# A nanobody against uroporphyrinogen-III synthase, side chain by side chain

The starting design was a 126-residue nanobody that sat against its target with CDR2, CDR3 and part of its framework. The target was uroporphyrinogen-III synthase from Bradyrhizobium, possibly just one domain of it. None of these nanobodies was made or assayed, so every structure and every effect on binding is a computed prediction.

Target sequence: MVALVLARPEINSLSDLNNKNIAITEKQSASSGRVSAALMAAGAAEVQFSEVKTSAIDRLMSGEVAAAVLLASREAADLFPELAGFRTFRVPLTQKARL

Starting nanobody: EVQLLESGGGLVQAGDSLRLSCAASGRTSSLNAMGWFRQAPGKEREFVAAISLISGNTYYADSVKGRFTISRDNAKNTVYLQMNSLKPEDTAIYYCAATDDIDVLILIMGQGNIYWGQGTQVTVSS

The predicted pose of the binder on its target:
């Protein structure tokens, strides 16, 4: 599982998202704890999630948030297109090995 | 219960323009996004462009930005793809897609709410 973080072009690294609003859809919000932990490990220790009903990408495009998070399988993340006008960060979500 | 009908494909030369159309019919009131994908022989289907039917925002793959324009006609539930400055690399079957979630459409995730057209062939000779 990978978190695709689409960000405005001025975001140069994941740490630039510290203290920023990040959109996630209600359909994917159950994974927000995992996404927050992965972002913290990548240097974004404090992010605020805004849950949206319809589209996280549309919220980003409107300028209401600094980034949008989309959850994808590794295969889908590899096929994700480079979208004109956005920065894309791929953040693997750590899965615990066997316990 | 949503049907998508593409038209406008054809054979053109490099540098030419084409305009694709996709008409949606059936239970279209639940659609929040429409877009275009393409698939060249032996390659994965790839995203080209999408438009939000809610916000009107448009999204493009880097490879087509500045050359392709997606637009819509709300009265007919029709979207268009204007393709300018065509290159041989644009040769593919172009598929219209529609869904209730533009984020899902861009991901090409195969989630259960994506409707696909039958495809229209675009061939660009050098």

Residues are numbered sequentially along each chain, without an antibody numbering scheme.

In CDR2, the binder's S52, S55, N57 and Y59 hydrogen-bonded to the target's D58. In CDR3, D101 formed a salt bridge with the target's K27, D103 sat by target residues 55 to 57, and I106 and L107 lay on a hydrophobic patch around the target's F80. The framework rested along target residues 79 to 84.

Each mutant was built on the best design so far, called the parent, and compared with it.

## CDR2, CDR3 and the target helix around D58

The first mutant, S55N/D103S, gave a large predicted loss. In the parent, the binder's S55 hydrogen-bonded to the target's D58, while D103 bonded to the target's S55 and the backbone of A56 and I57. Those last residues begin a helix, where exposed backbone NH groups suit a carboxylate. Serine may have been a poor substitute, but the mutant could not be placed reliably, and neither change was isolated.

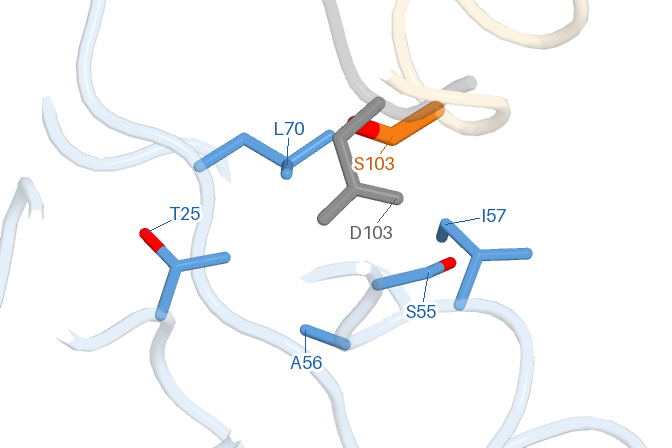
D103S beside the target's S55, A56 and I57, with the old side chain gray, the new one orange and target residues blue. These views use one predicted model apiece and draw its polar contacts as dashes; a bond that most other predictions lack is treated as absent in the text.

N57I/T58L/D103G/L107I was predicted to bind far more weakly. Isoleucine could not replace the hydrogen bond from the binder's N57 to the target's D58, and glycine removed the side chain at 103 altogether. The binder's T58 had only grazed the target's M61, while L107 had rested on L70 and F80. No dependable pose emerged to show which change mattered.

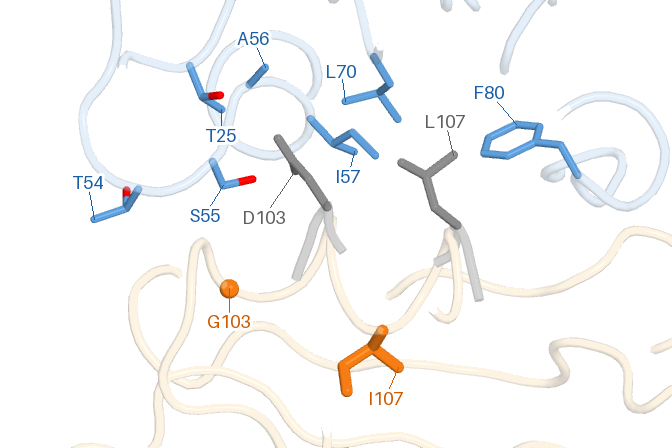
D103G and L107I overlaid on the parent's pose, near the target's A56, I57, L70 and F80.

T58E/Y59F/D103L/L107R came out far behind in the prediction, with its placement uncertain. Phenylalanine kept the ring that the binder's Y59 had laid on the target's I57, M61 and F86, but lacked the hydroxyl for bonding to D58. The mutant also put a hydrocarbon at polar position 103 and a charge at hydrophobic position 107, both plausible mismatches.

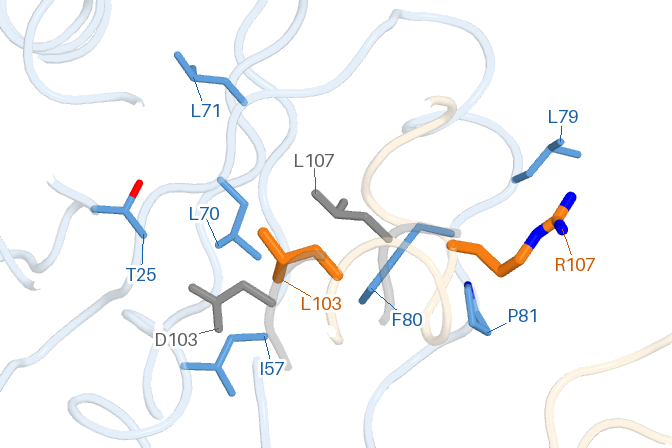
D103L and L107R with the target's T25, I57, L70 and F80.

D103K, on its own, was predicted to be severely damaging. No convincing complex was found, so the explanation rests on the old contacts. Lysine is long, positive and unable to accept hydrogen bonds from backbone NH groups, which probably made it a bad match for the start of the target's helix.

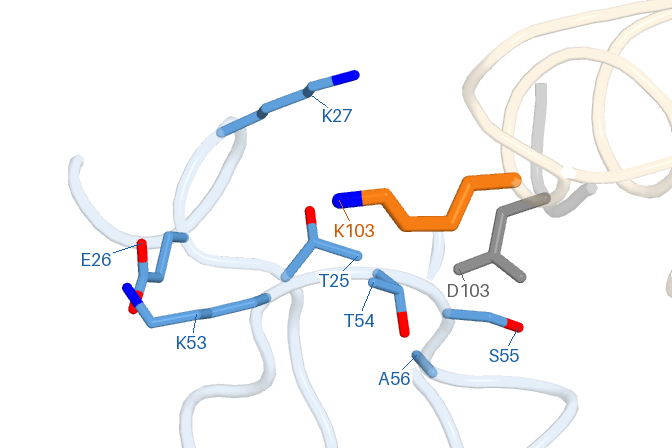
D103K overlaid on the parent's pose, near the target's T25, K27, S55 and A56.

With S52D/N57A/Y59R/D103L, predicted affinity was much lower and the pose was unresolved. The binder's S52, N57 and Y59 had all been hydrogen-bond partners of the target's D58. Aspartate at 52 may have repelled that acid, and alanine at 57 could not bond to it, although replacing D103 might have been enough by itself.

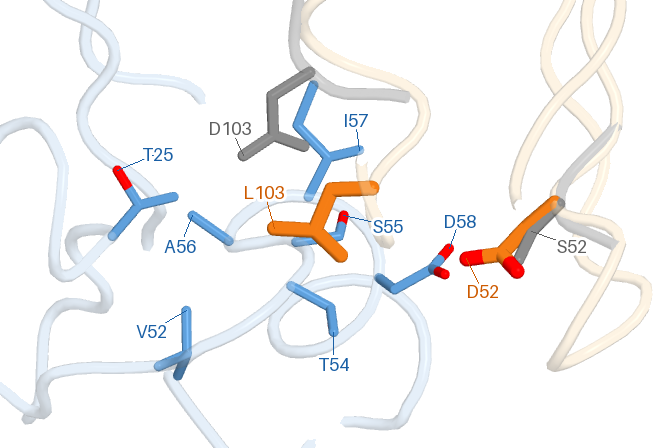
D103L and S52D overlaid on the parent's pose, near the target's S55, A56, I57 and D58.

Y59R/L107F brought a steep predicted loss. D103 was intact here, yet the model still could not settle on a binding mode. Arginine could in principle pair with the target's D58, but it may have covered I57, M61 and F86 less well than tyrosine did. Alternatively, phenylalanine may have been too bulky against the target's L70 and F80.

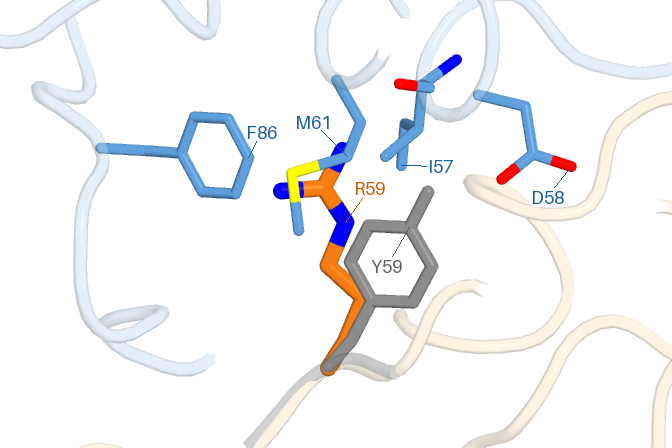
Y59R overlaid on the parent's pose, with the target's I57, D58, M61 and F86.

S52D/Y59S/I102F/L107M was also predicted to bind much more weakly, with no trustworthy pose. It placed an acid near the target's D58 and stripped the ring from binder position 59. Those seem likelier causes than changing I102, which had only brushed the target's S55 and D58, or keeping 107 hydrophobic with methionine, but the effects could not be separated.

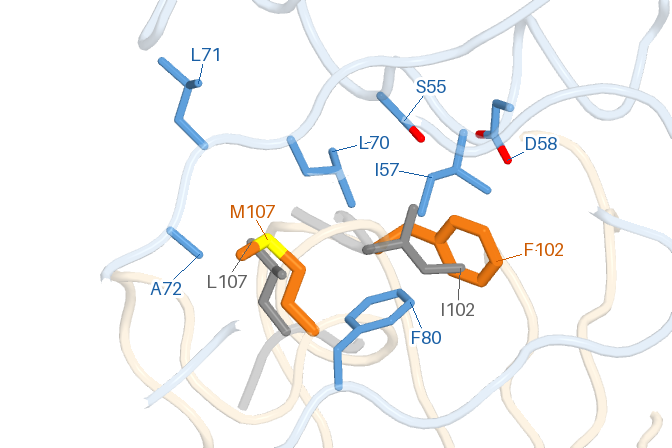
L107M and I102F with the target's S55, D58, L70 and F80.

For Y59K/D101Y/I102D/D103I, the predicted affinity fell sharply. The changes removed the ring at 59, the acid that paired with the target's K27, and the carboxylate at 103. They also added an acid at 102, near the target's D58. The mutant's orientation was too uncertain to apportion blame.

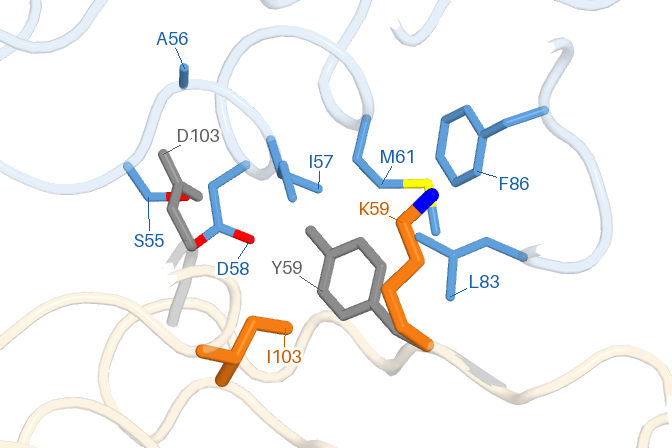
D103I and Y59K overlaid on the parent's pose, near the target's A56, I57, D58 and M61.

D103Q came out behind in the prediction, though by less than lysine had. Glutamine can still accept hydrogen bonds, which may explain the smaller penalty, but it is longer than aspartate and uncharged. Its pose was likewise unreliable. Together, the single changes suggested that this site preferred a short, negatively charged side chain.

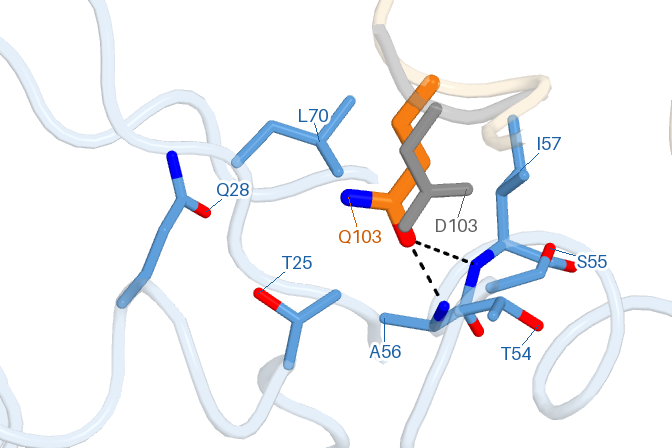
D103Q with the target's T25, S55, A56 and I57.

N57H was predicted to be tolerated, scarcely differing from the parent. Histidine gave up the hydrogen bond to the target's D58, stayed against M61 and also reached S62. The extra packing may have offset the lost bond, or D58 may have had enough other partners. The parent was kept.

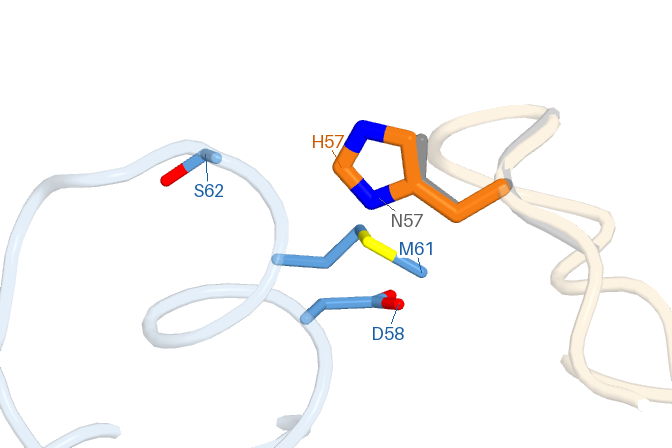
N57H with the target's D58, M61 and S62.

T58E/Y59A/D103N/L107E produced a large predicted loss and no well-defined complex. Asparagine preserved the size of the binder's D103 without its charge, but this was no clean test of that charge. Alanine also removed the ring at 59, and glutamate put an acid where L107 had met the target's hydrophobic L70 and F80.

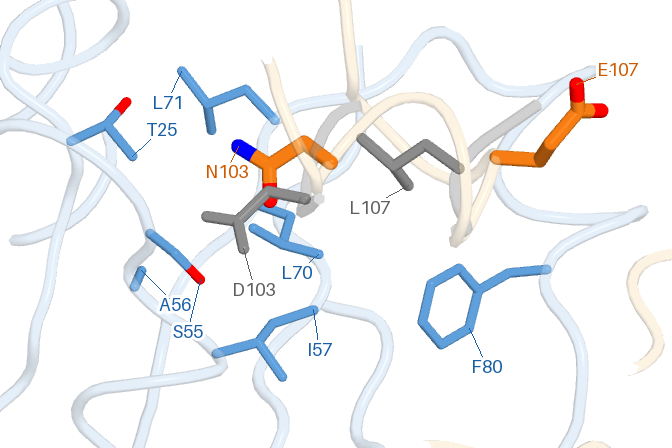
D103N and L107E overlaid on the parent's pose, near the target's S55, A56, L70 and F80.

## CDR3 along the target's 53–55 loop

V104I was predicted to bind far more tightly and became the new parent. Valine had made no lasting contact with the target, whereas isoleucine, larger by one carbon, packed against the target's S55. The pose shifted as well. The binder's L105 gained packing on the target's I57 and L70, and D103 came against T25. In exchange, D103 lost its packing on the target's S55 and its bond to the A56 backbone, and the binder's E44 left L79.

A gain this large probably reflected the reseating of CDR3 more than the added carbon's own contact.

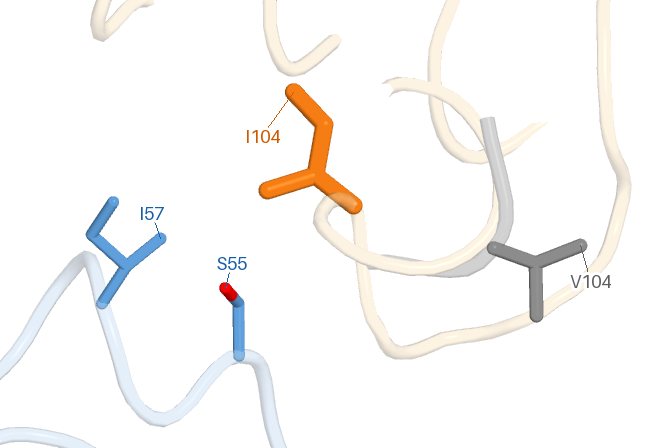
V104I by the target's S55 and I57, with the old binder overlaid on the new pose.

N57R/D101N/D103Q/L105I fell far behind this parent in the prediction and could not be positioned with confidence. The binder's N57 had bonded to the target's D58, D101 had paired with K27, D103 had lain against T25, and L105 had covered I57, L70 and F80. D103Q had already been unfavorable alone, but neutralizing the salt bridge or reshaping the side chain at 105 could have added to the cost.

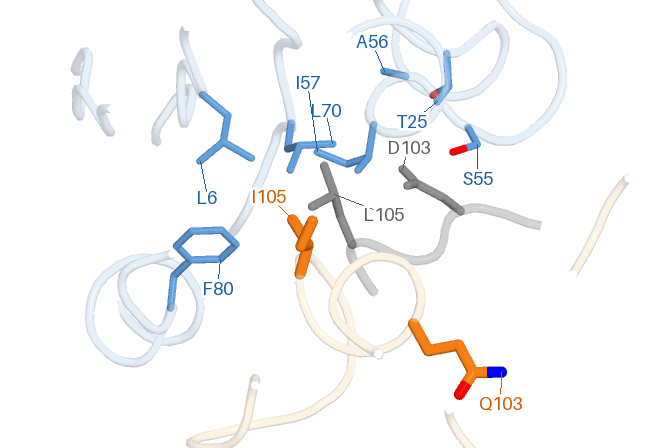
L105I and D103Q with the target's T25, I57, L70 and F80.

N57H/I102R left predicted affinity essentially unchanged and was not carried forward. This time histidine kept the hydrogen bond to the target's D58 and packed on M61, while the binder's S55 lost its own bond to D58. At 102, isoleucine had touched the target's K53 and T54, and arginine retained only T54. Tolerance of such a different side chain suggested that position 102 was not tightly constrained.

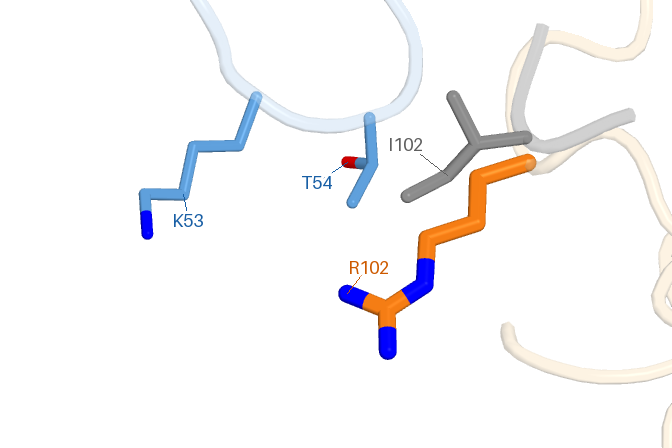
I102R with the target's K53 and T54.

## The target's D58 and the surface around L70

S52N/I54S/T99N/M109A yielded a predicted gain, and all four changes passed into the next parent. The binder's S52 had only marginal contact with the target's D58 in the shifted pose, and the longer asparagine restored a hydrogen bond. Binder positions 54 and 99 had no persistent target contact before or after.

M109 had spread over the target's L70, A72, A76 and F80, whereas alanine touched only F80. Meanwhile, the binder's I106 gained packing on L70. The restored bond may have helped, and the smaller residue may have let CDR3 settle, but no change was tested alone.

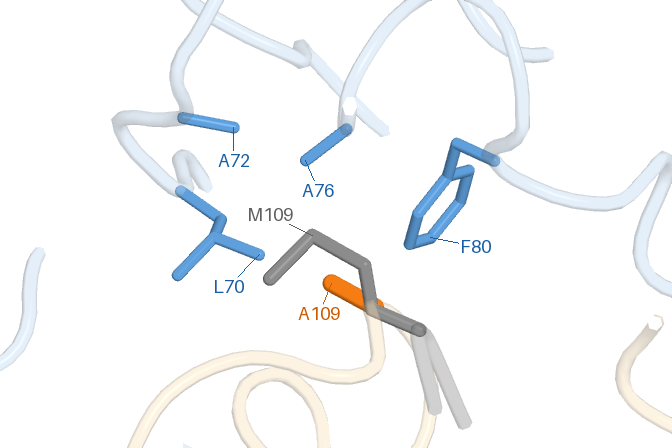
M109A with the target's L70, A72, A76 and F80.

I106L/Q111I was predicted to be advantageous, and both changes were kept. Each new side chain met the same target residues as its predecessor: L70 for position 106, and A72 and A76 for position 111. Isoleucine plausibly suited those alanines better than a polar glutamine, although the leucine could equally have contributed.

Nearby, the binder's Y59 gained a hydrogen bond to the backbone of the target's D58, and D103 packed on T54 and regained its bond to the A56 backbone. The binder's I102 left the target's T54, and hydrogen bonds from D103 and the I104 backbone to the target's S55 were lost.

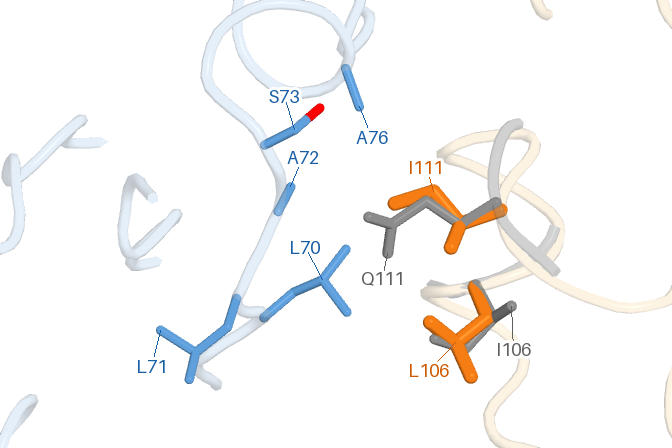
Q111I and I106L with the target's L70, A72 and A76.

## The whole interface

That mutant was the best design overall, carrying S52N/I54S/T99N/V104I/I106L/M109A/Q111I. It came out far ahead of the starting nanobody in the prediction, and its interface was modelled with confidence.

Final nanobody: EVQLLESGGGLVQAGDSLRLSCAASGRTSSLNAMGWFRQAPGKEREFVAAINLSSGNTYYADSVKGRFTISRDNAKNTVYLQMNSLKPEDTAIYYCAANDDIDILLLIAGIGNIYWGQGTQVTVSS

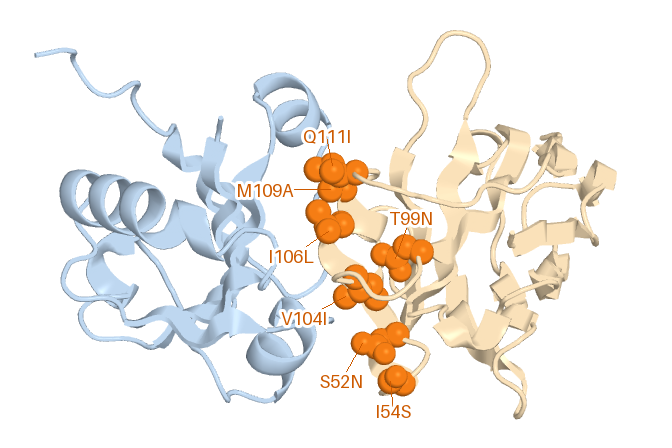
The final complex, with the target pale blue, the binder pale orange and side chains that differ from the start as orange spheres.

## What this target wants from a binder

At the start of the target's helix, the predictions favored aspartate at binder position 103, bonding in the final model to the backbone of the target's S55 and A56. Beside it they favored isoleucine over valine at 104. These preferences had the firmest support, since both came from single changes.

Around the target's D58, the favored design offered neutral hydrogen-bond donors from N52, S55, N57 and Y59, with the tyrosine ring also covering the target's I57, M61 and F86. Histidine was tolerated at 57, as was arginine at 102 alongside it.

On the target's hydrophobic surface, the predictions favored aliphatic side chains: L105 and L106 against L70, I108 and a small A109 against F80, and I111 against A72 and A76. The binder's framework completed the interface, with F47 on the target's P81 and L83, and backbone hydrogen bonds from Y60 and D62 to A84 and E82.

The clearest thing to avoid was replacing D103. The predictions also disfavored mutants that replaced Y59, put an acid at 52 or placed a charge at 107, although those changes were only ever seen in combination with others.